# Side-chain swaps in a nanobody modeled against RelE

A glutamate in a loop of the bacterial addiction module toxin RelE was the most distinctive residue of this site, ringed by side chains from the starting nanobody's CDR2. All structures and outcomes here were computed by a predictive model, and none came from an assay.

Target sequence: MYQIRYRSSAAKMLQRMPNNIAKTVVRKINQLAENPYAPNNNVTRLTGERGYRLRVGDWRVLYEIHDDTVIIEIVKIGPRGGVYR

Starting nanobody: QVQLVESGGGLVQPGGSLRLSCVASGFTSNSYIANWFRQAPGKEREFVAGVNAATGKLYYADSVKGRFTVSRDDAKNTVYLQMNSLKPEDTGVYYCKRVFLSIPRYLWGQGTQVTVSS

A model of the two together, with the target as the first chain:
């Protein structure tokens, strides 16, 4: 499985979220590790080769896939509309 | 020293079948993810099908589900894509990609052309 790594900004957002929402977000992130390229209706490929967005309810997770190290890097987590800026 | 080589592409009529092969040489491991992608002229490369060899789970794009099948022969270090009921929209260059989970390394094959036309 890919290893999941959080940037500090993403980790801080998880700590600020309600616990039940944070648990759901973490579970959905961990589901990417088995095959991050597999079809997922909640995933959108962003501009650039590594950038992706995962939707979890009203939340958005920006992440990158690093095949050379087998890592999924969680770049940012934020509410709908606030994660891109 | 490690290579992926795709083969099995060609010209076929609509409704026909092809079997693509992706052979790994120079290294063996049962801990990998293998994905097939395709790219039509003027379009971005898209996911087609894949397998996590460690779990045995198979993955298919909606556009190919029911028509394409991924399989493996670990003795030959080969992953297959069986393509049935081919359509003109399946035309493109098919690439295999392998990510080795126990020794972080990934490889792309050079691609094999699939053309579906009457």
């Amino acid at each position: 499985m890919y290893q999941i790594r959080y940037r500090s900004s993403a980790a801080k957002m998880l700590q600020r979220m309600p616990n039940n929402i944070a648990k759901t977000v973490v579970r959905k992130i961990n589901q990417l590790a088995e095959n991050p390229y597999a079809p997922n209706n909640n995933v959108t490929r962003l501009t650039g080769e590594r950038g992706y967005r995962l939707r979890v309810g009203d939340w958005r997770v920006l992440y990158e896939i690093h095949d050379d190290t087998v890592i999924i890097e969680i770049v940012k987590i934020g509410p709908r509309g606030g994660v891109y800026r | 020293q490690v290579q992926l080589v795709e083969s099995g592409g060609g010209l076929v009529q609509p409704g026909g079948s092809l079997r693509l092969s992706c052979v790994a040489s120079g290294f063996t491991s049962n801990s990998y993810i293998a994905n097939w992608f395709r790219q039509a002229p003027g379009k971005e490369r898209e996911f087609v099908a894949g397998v996590n060899a460690a779990t045995g789970k198979l993955y298919y794009a909606d556009s190919v589900k029911g028509r394409f099948t991924v399989s493996r022969d670990d003795a030959k270090n080969t992953v297959y894509l069986q393509m049935n009921s081919l359509k003109p929209e399946d035309t493109g260059v098919y690439y295999c990609k392998r990510v080795f989970l126990s020794i972080p390394r990934y490889l792309w094959g050079q691609g094999t052309q699939v053309t579906v036309s009457s």

Numbering ran sequentially along each chain, rather than by an antibody scheme. That glutamate, RelE Glu34, shared a loop with Asn35, Tyr37, Ala38 and Pro39. The site also included RelE's N-terminal Met1 and Tyr2, a loop carrying Asp67, Asp68 and Thr69, and the strand residue Val70. Each candidate was made by swapping binder residues in the baseline, the best design up to that point, and was compared with it.

## 1. K57S and Y106I

Binder Lys57 in CDR2 formed a salt bridge with RelE Glu34, while Tyr106 in CDR3 lay against RelE Asp67 and Asp68. For this pair, predicted binding was lower, and the baseline stayed. The candidate could not be placed reliably. Losing either the complementary charge or the aromatic ring could have been responsible.

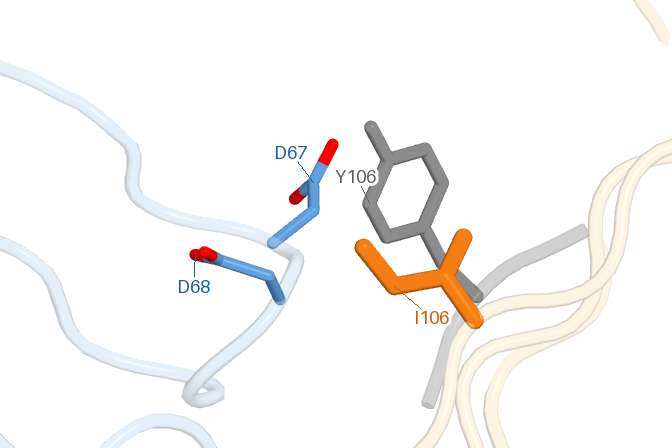
Y106I beside RelE Asp67 and Asp68, with the old side chain gray, the new one orange and target residues blue. These views use one predicted model apiece and draw its polar contacts as dashes; the text follows the consensus of the predictions, so the two can differ.

## 2. V99G

Binder Val99 in CDR3 rested on RelE Asp67 and Val70. The computed verdict on V99G was reduced binding, so valine remained. No dependable pose emerged. Glycine has no side chain, so it probably left a gap beside the target's valine and loosened CDR3.

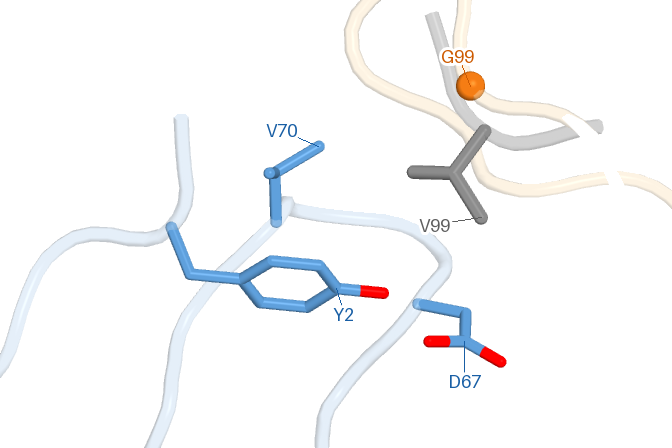
V99G with RelE Tyr2, Asp67 and Val70.

## 3. Y106E

This swap replaced the binder tyrosine that covered RelE Asp67 and Asp68. Y106E appeared detrimental to predicted binding and was dropped. The model settled on no clear arrangement. The ring's packing was presumably missed, and a carboxylate would likely be repelled by the aspartates.

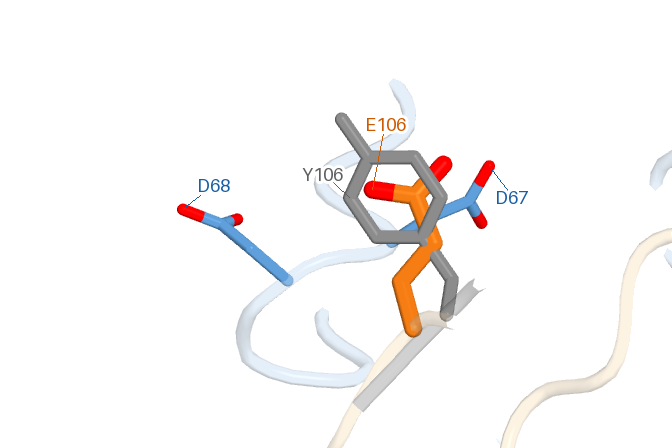
Y106E with RelE Asp67 and Asp68.

## 4. Y59F and L101I

Binder Tyr59 in CDR2 hydrogen-bonded to RelE Glu34 and packed against Glu34, Asn35 and Ala38. Leu101 in CDR3 only grazed RelE Met1 and Val70. When these swaps were modeled, the complex was stabilized, and the candidate became the baseline.

Phe59 kept the packing without the hydrogen bond, suggesting that the hydroxyl was dispensable. Ile101 made only faint contact here, though later models of this baseline showed it packed against the same residues. Neither swap could be credited alone.

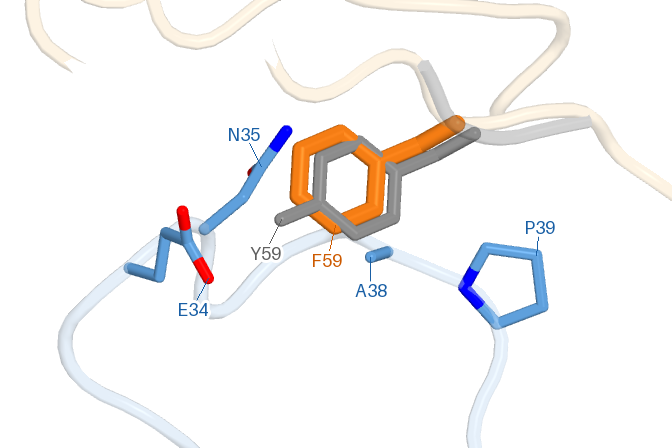
Y59F with RelE Glu34, Asn35, Ala38 and Pro39.

## 5. N35Y and P104D

The binder's Asn35 in CDR1 hydrogen-bonded to RelE's own Asn35, and Pro104 in CDR3 sat against RelE Thr69. The model suggested that the pair greatly hindered recognition, and neither was kept. The pose was uncertain. Tyrosine may have been too bulky for the asparagine's place, while aspartate brought negative charge toward an acidic loop.

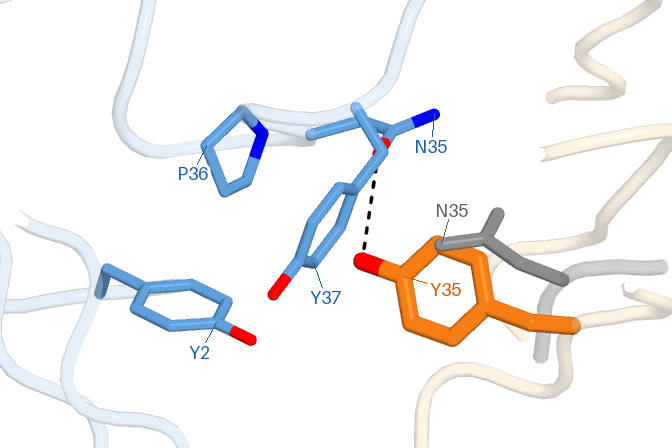
N35Y with RelE Tyr2, Asn35, Pro36 and Tyr37.

## 6. K97N and P104L

Binder Lys97 in CDR3 joined two target loops, hydrogen-bonding to RelE Tyr37 and forming a salt bridge with Asp67. Pro104 touched RelE Thr69. For these swaps, expected binding was far lower, leaving the baseline in place. No trustworthy complex resulted. Short, neutral asparagine could not supply the salt bridge, a plausible cause, although leucine's share was unknown.

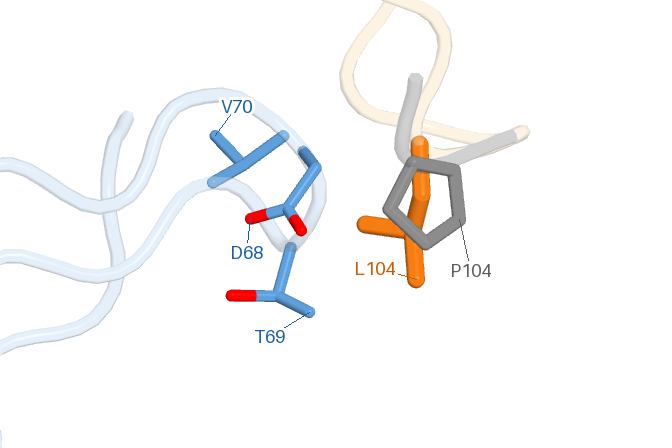
P104L with RelE Asp68, Thr69 and Val70.

## 7. P104R

Binder Pro104, whose partner was RelE Thr69, was changed alone. The model's verdict on P104R was improved binding, and the swap was carried forward. Arg104 packed against RelE Thr69 and Val70 and hydrogen-bonded to the Thr69 backbone. Its reach and hydrogen-bond donors probably helped, and its positive charge may have suited the nearby aspartates, though no salt bridge appeared.

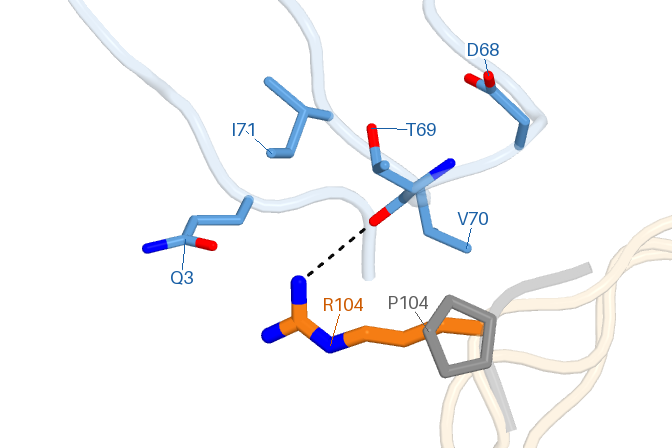
P104R with RelE Gln3, Asp68, Thr69, Val70 and Ile71.

## 8. I33Q and Y106N

Binder Ile33 in CDR1 packed against RelE Tyr2 and Asn35, and Tyr106 against RelE Asp67 and Asp68. Together the swaps appeared highly detrimental to modeled binding and were discarded.

Gln33 kept touching RelE Tyr2 and hydrogen-bonded to the backbone of Ala33 and Glu34. Asn106 hydrogen-bonded to RelE Tyr2 and Asp67. However, these positions lost their packing on RelE Asn35 and Asp68, binder Asn52 stopped packing against Glu34, and binder Thr55 let go of it. The new polar bonds apparently could not repay those losses.

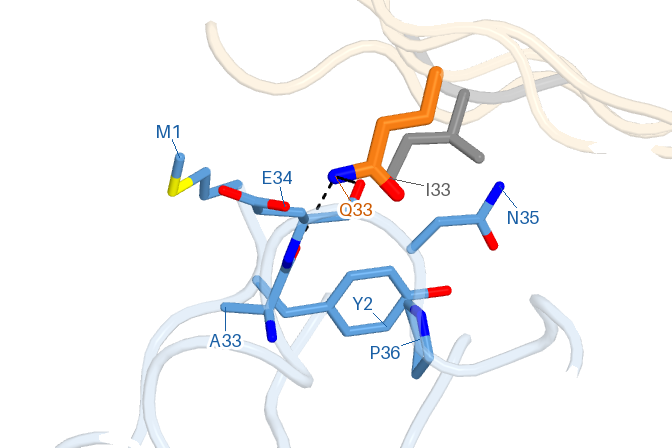
I33Q with RelE Met1, Tyr2, Ala33, Glu34, Asn35 and Pro36.

## 9. L58T and V99L

Binder Leu58 in CDR2 had no lasting target contact, whereas Val99 leaned on RelE Val70. When the pair was modeled, the complex was strongly destabilized, so the baseline held. No convincing pose was found. Leucine may have crowded a space that suited valine, but an indirect effect of Thr58 on CDR2 was also possible.

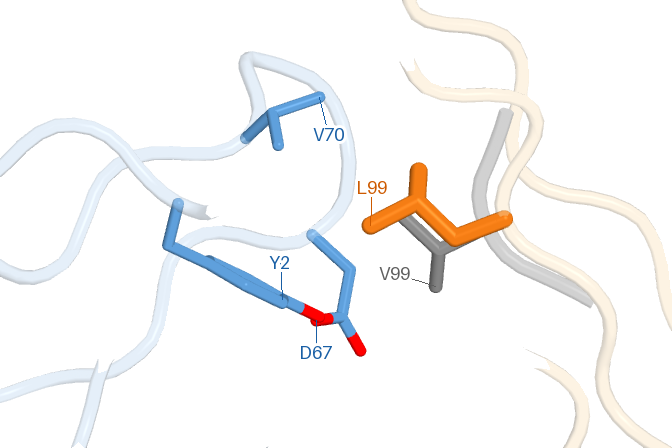
V99L with RelE Tyr2, Asp67 and Val70.

## 10. N35D and I101T

Binder Asn35 hydrogen-bonded to RelE Asn35, and binder Ile101 packed against RelE Met1 and Val70. The model suggested that these swaps severely hindered recognition, and both were set aside. The candidate's placement was unreliable. Aspartate lacks the amide's donor group, and threonine offers less nonpolar surface to a hydrophobic patch, so either might have contributed.

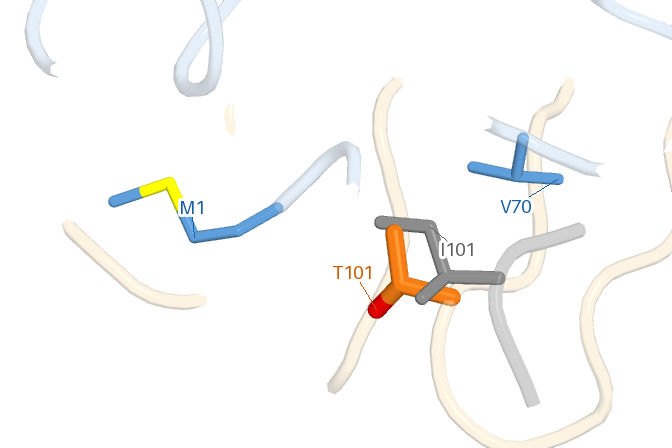
I101T with RelE Met1 and Val70.

## 11. I33V and N52L

Binder Ile33 touched RelE Tyr2 and Asn35. Asn52 in CDR2 lay against RelE Glu34 and hydrogen-bonded to its backbone. For this combination, predicted binding was lower, and it was not adopted.

Val33 retained only RelE Asn35, and Leu52 touched Glu34 without the hydrogen bond. Binder Thr55 lost its hold on Glu34, and a salt bridge between framework Glu44 and RelE Arg45 disappeared. Leucine may have disturbed the polar network around the glutamate, though valine's part was not isolated.

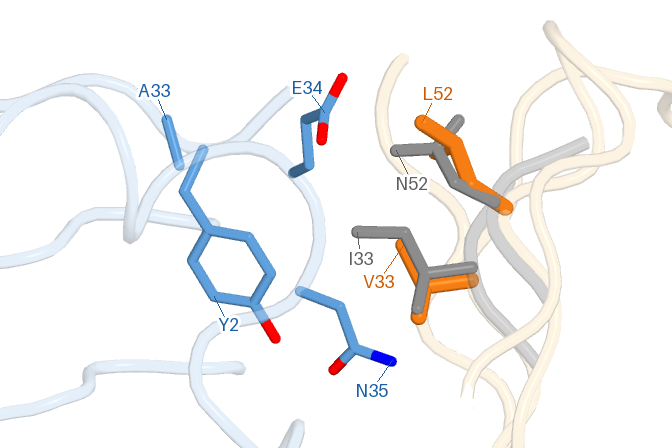
I33V and N52L with RelE Tyr2, Ala33, Glu34 and Asn35.

## 12. R104E

Binder Arg104 packed against RelE Thr69 and Val70 and hydrogen-bonded to the Thr69 backbone. The computed verdict on R104E was reduced binding, so arginine stayed. Glu104 preserved the packing but not the hydrogen bond. That loss, or an added negative charge near the target's aspartates, probably explained the decline.

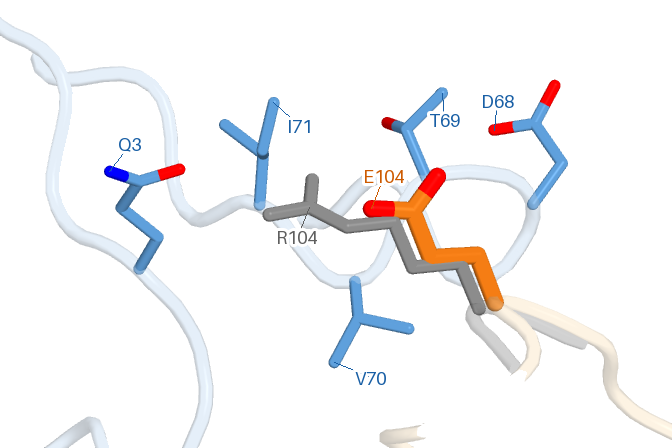
R104E with RelE Gln3, Asp68, Thr69, Val70 and Ile71.

## 13. I33T

Binder Ile33, nestled against RelE Tyr2 and Asn35, was swapped alone. I33T appeared detrimental to predicted binding and was not retained. Thr33 merely brushed RelE Tyr2 and Glu34 and no longer packed against Asn35. The position seemed to prefer a nonpolar side chain to a hydroxyl.

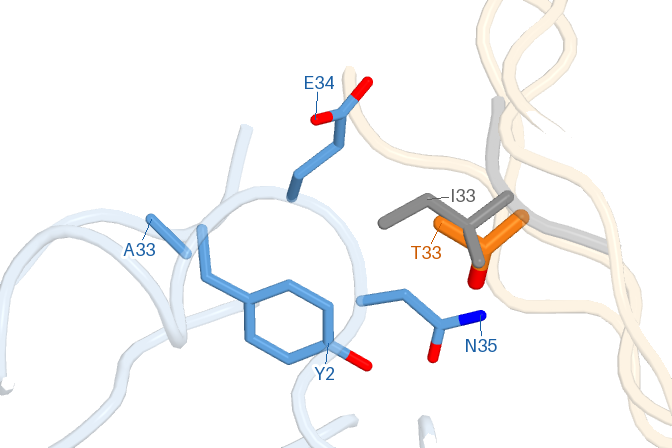
I33T with RelE Tyr2, Ala33, Glu34 and Asn35.

## 14. K97R and V99L

Binder Lys97 linked RelE Tyr37 and Asp67, and Val99 contacted RelE Val70. When these swaps were modeled, the complex was greatly destabilized, and the baseline stood. The model gave no credible pose. Arginine preserved the charge but added bulk. Because V99L had also accompanied the steep drop in candidate 9, leucine was a suspect, and arginine's own effect remained unclear.

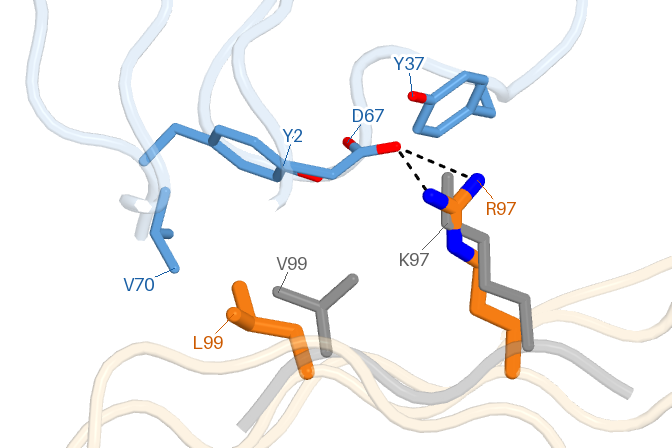
K97R and V99L with RelE Tyr2, Tyr37, Asp67 and Val70.

## 15. I33V and A54E

Binder Ile33 packed against RelE Tyr2 and Asn35, while Ala54 in CDR2 had no consistent partner. The model suggested that the pair enhanced recognition, making this the new baseline.

Val33 again touched only RelE Asn35, and Glu54 reached the backbone of RelE Met1 to form a hydrogen bond. That added anchor was a plausible source of the gain, although neither swap was tested alone. Valine's presence here also pointed toward N52L as the trouble in candidate 11.

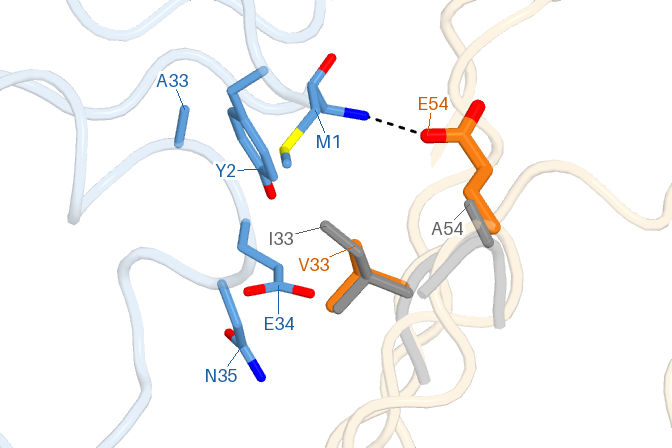
I33V and A54E with RelE Met1, Tyr2, Ala33, Glu34 and Asn35.

## 16. F100R and I101V

In the binder's CDR3, Phe100 skimmed RelE Val70, and Ile101 packed against RelE Met1 and Val70. For these swaps, expected binding was much lower, and both were rejected. Arg100 stayed marginal, while Val101 kept Val70 but lost Met1. The shorter side chain may have uncovered the hydrophobic patch, though that hardly explained so large a drop, and arginine could have altered the loop.

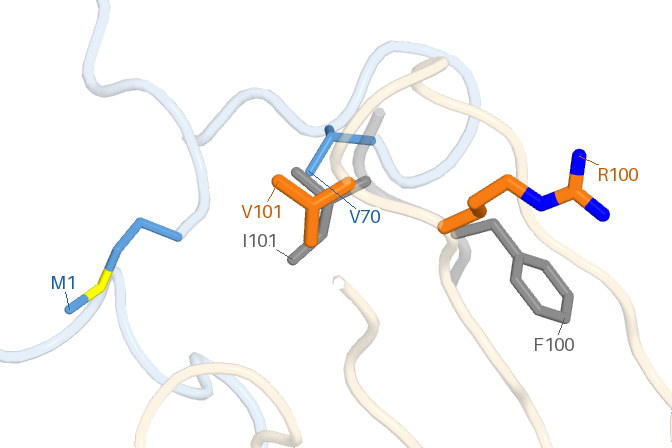
I101V and F100R with RelE Met1 and Val70.

## 17. E54S and F100L

Binder Glu54 hydrogen-bonded to the RelE Met1 backbone, and Phe100 lightly touched RelE Val70. The predicted verdict on the pair was reduced binding, leaving the baseline unchanged. Ser54 found no steady partner, Leu100 remained peripheral, and binder Val99 gained contact with RelE Tyr2. Serine was probably too short to reach Met1, though losing the ring at 100 may also have mattered.

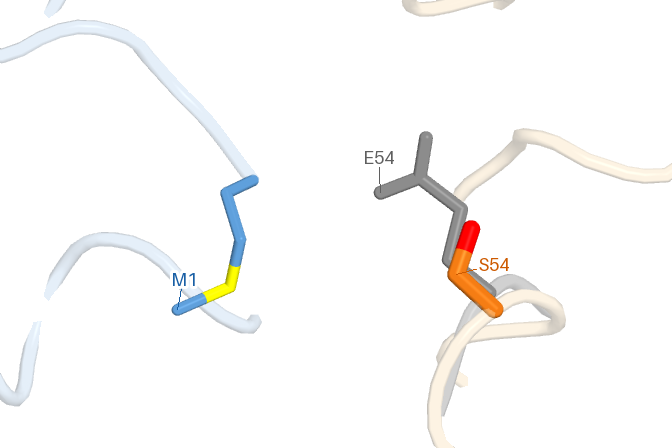
E54S with RelE Met1.

## 18. R105Y

Binder Arg105 in CDR3 made only fleeting contact with RelE Asp67. R105Y appeared detrimental to computed binding and was left out. Tyr105 was equally marginal, so the contacts did not explain the result. Weaker long-range attraction to the acidic loop was one possibility.

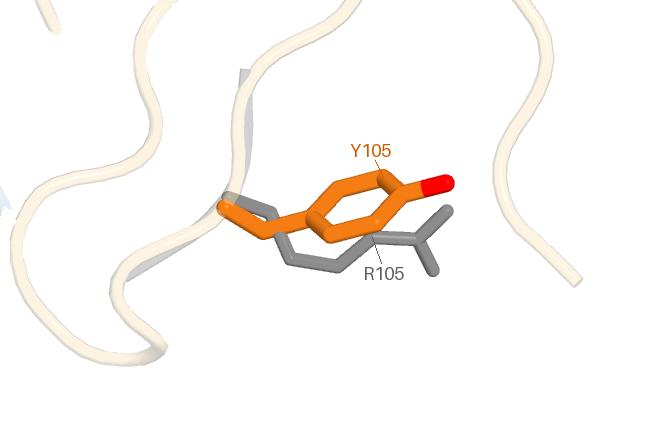
R105Y, with no target residue close enough to be drawn.

## The final design

Candidate 15 was the best overall, carrying I33V, A54E, Y59F, L101I and P104R. Its interface was modeled with confidence, and its predicted binding was far better than the starting nanobody's.

Final nanobody: QVQLVESGGGLVQPGGSLRLSCVASGFTSNSYVANWFRQAPGKEREFVAGVNAETGKLFYADSVKGRFTVSRDDAKNTVYLQMNSLKPEDTGVYYCKRVFISIRRYLWGQGTQVTVSS

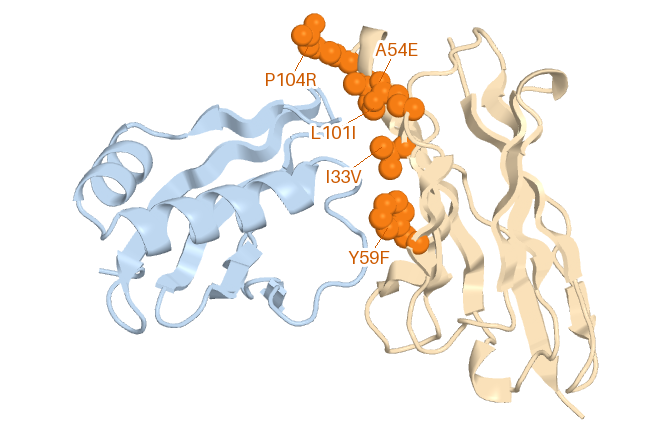
The whole final complex, with RelE pale blue, the binder pale orange and side chains that differ from the start as orange spheres.

## What the predictions favored against RelE

Around RelE Glu34, the predictions favored the binder's hydrogen-bonding Asn52 and Thr55, flanked by Lys57 and an aromatic ring at 59. Binder Asn35 paired with RelE Asn35, beside a nonpolar valine or isoleucine at binder position 33. Framework Phe37 and Phe47, never varied, packed against RelE Tyr37.

At RelE's acidic loop, the preferred binder residues were Lys97 for its salt bridge, Tyr106 for its broad ring, and basic side chains at 104 and 105. Arg104 was the only improvement isolated as a single swap. The final model retained its packing but not its backbone hydrogen bond. Toward RelE Val70 and Met1, the models favored compact Val99, the longer hydrophobic Ile101, and Glu54 with its reach to the Met1 backbone.

The predictions argued against acids at binder positions 104 and 106, glycine at 99 and threonine at 33. Less certainly, since the swaps came in pairs, they disfavored leucine at 52 or 99, smaller residues at 101, and replacing Asn35, Lys97 or Phe100. Extra hydrogen bonds offered no predicted advantage when existing packing and the hold on RelE Glu34 were lost along the way.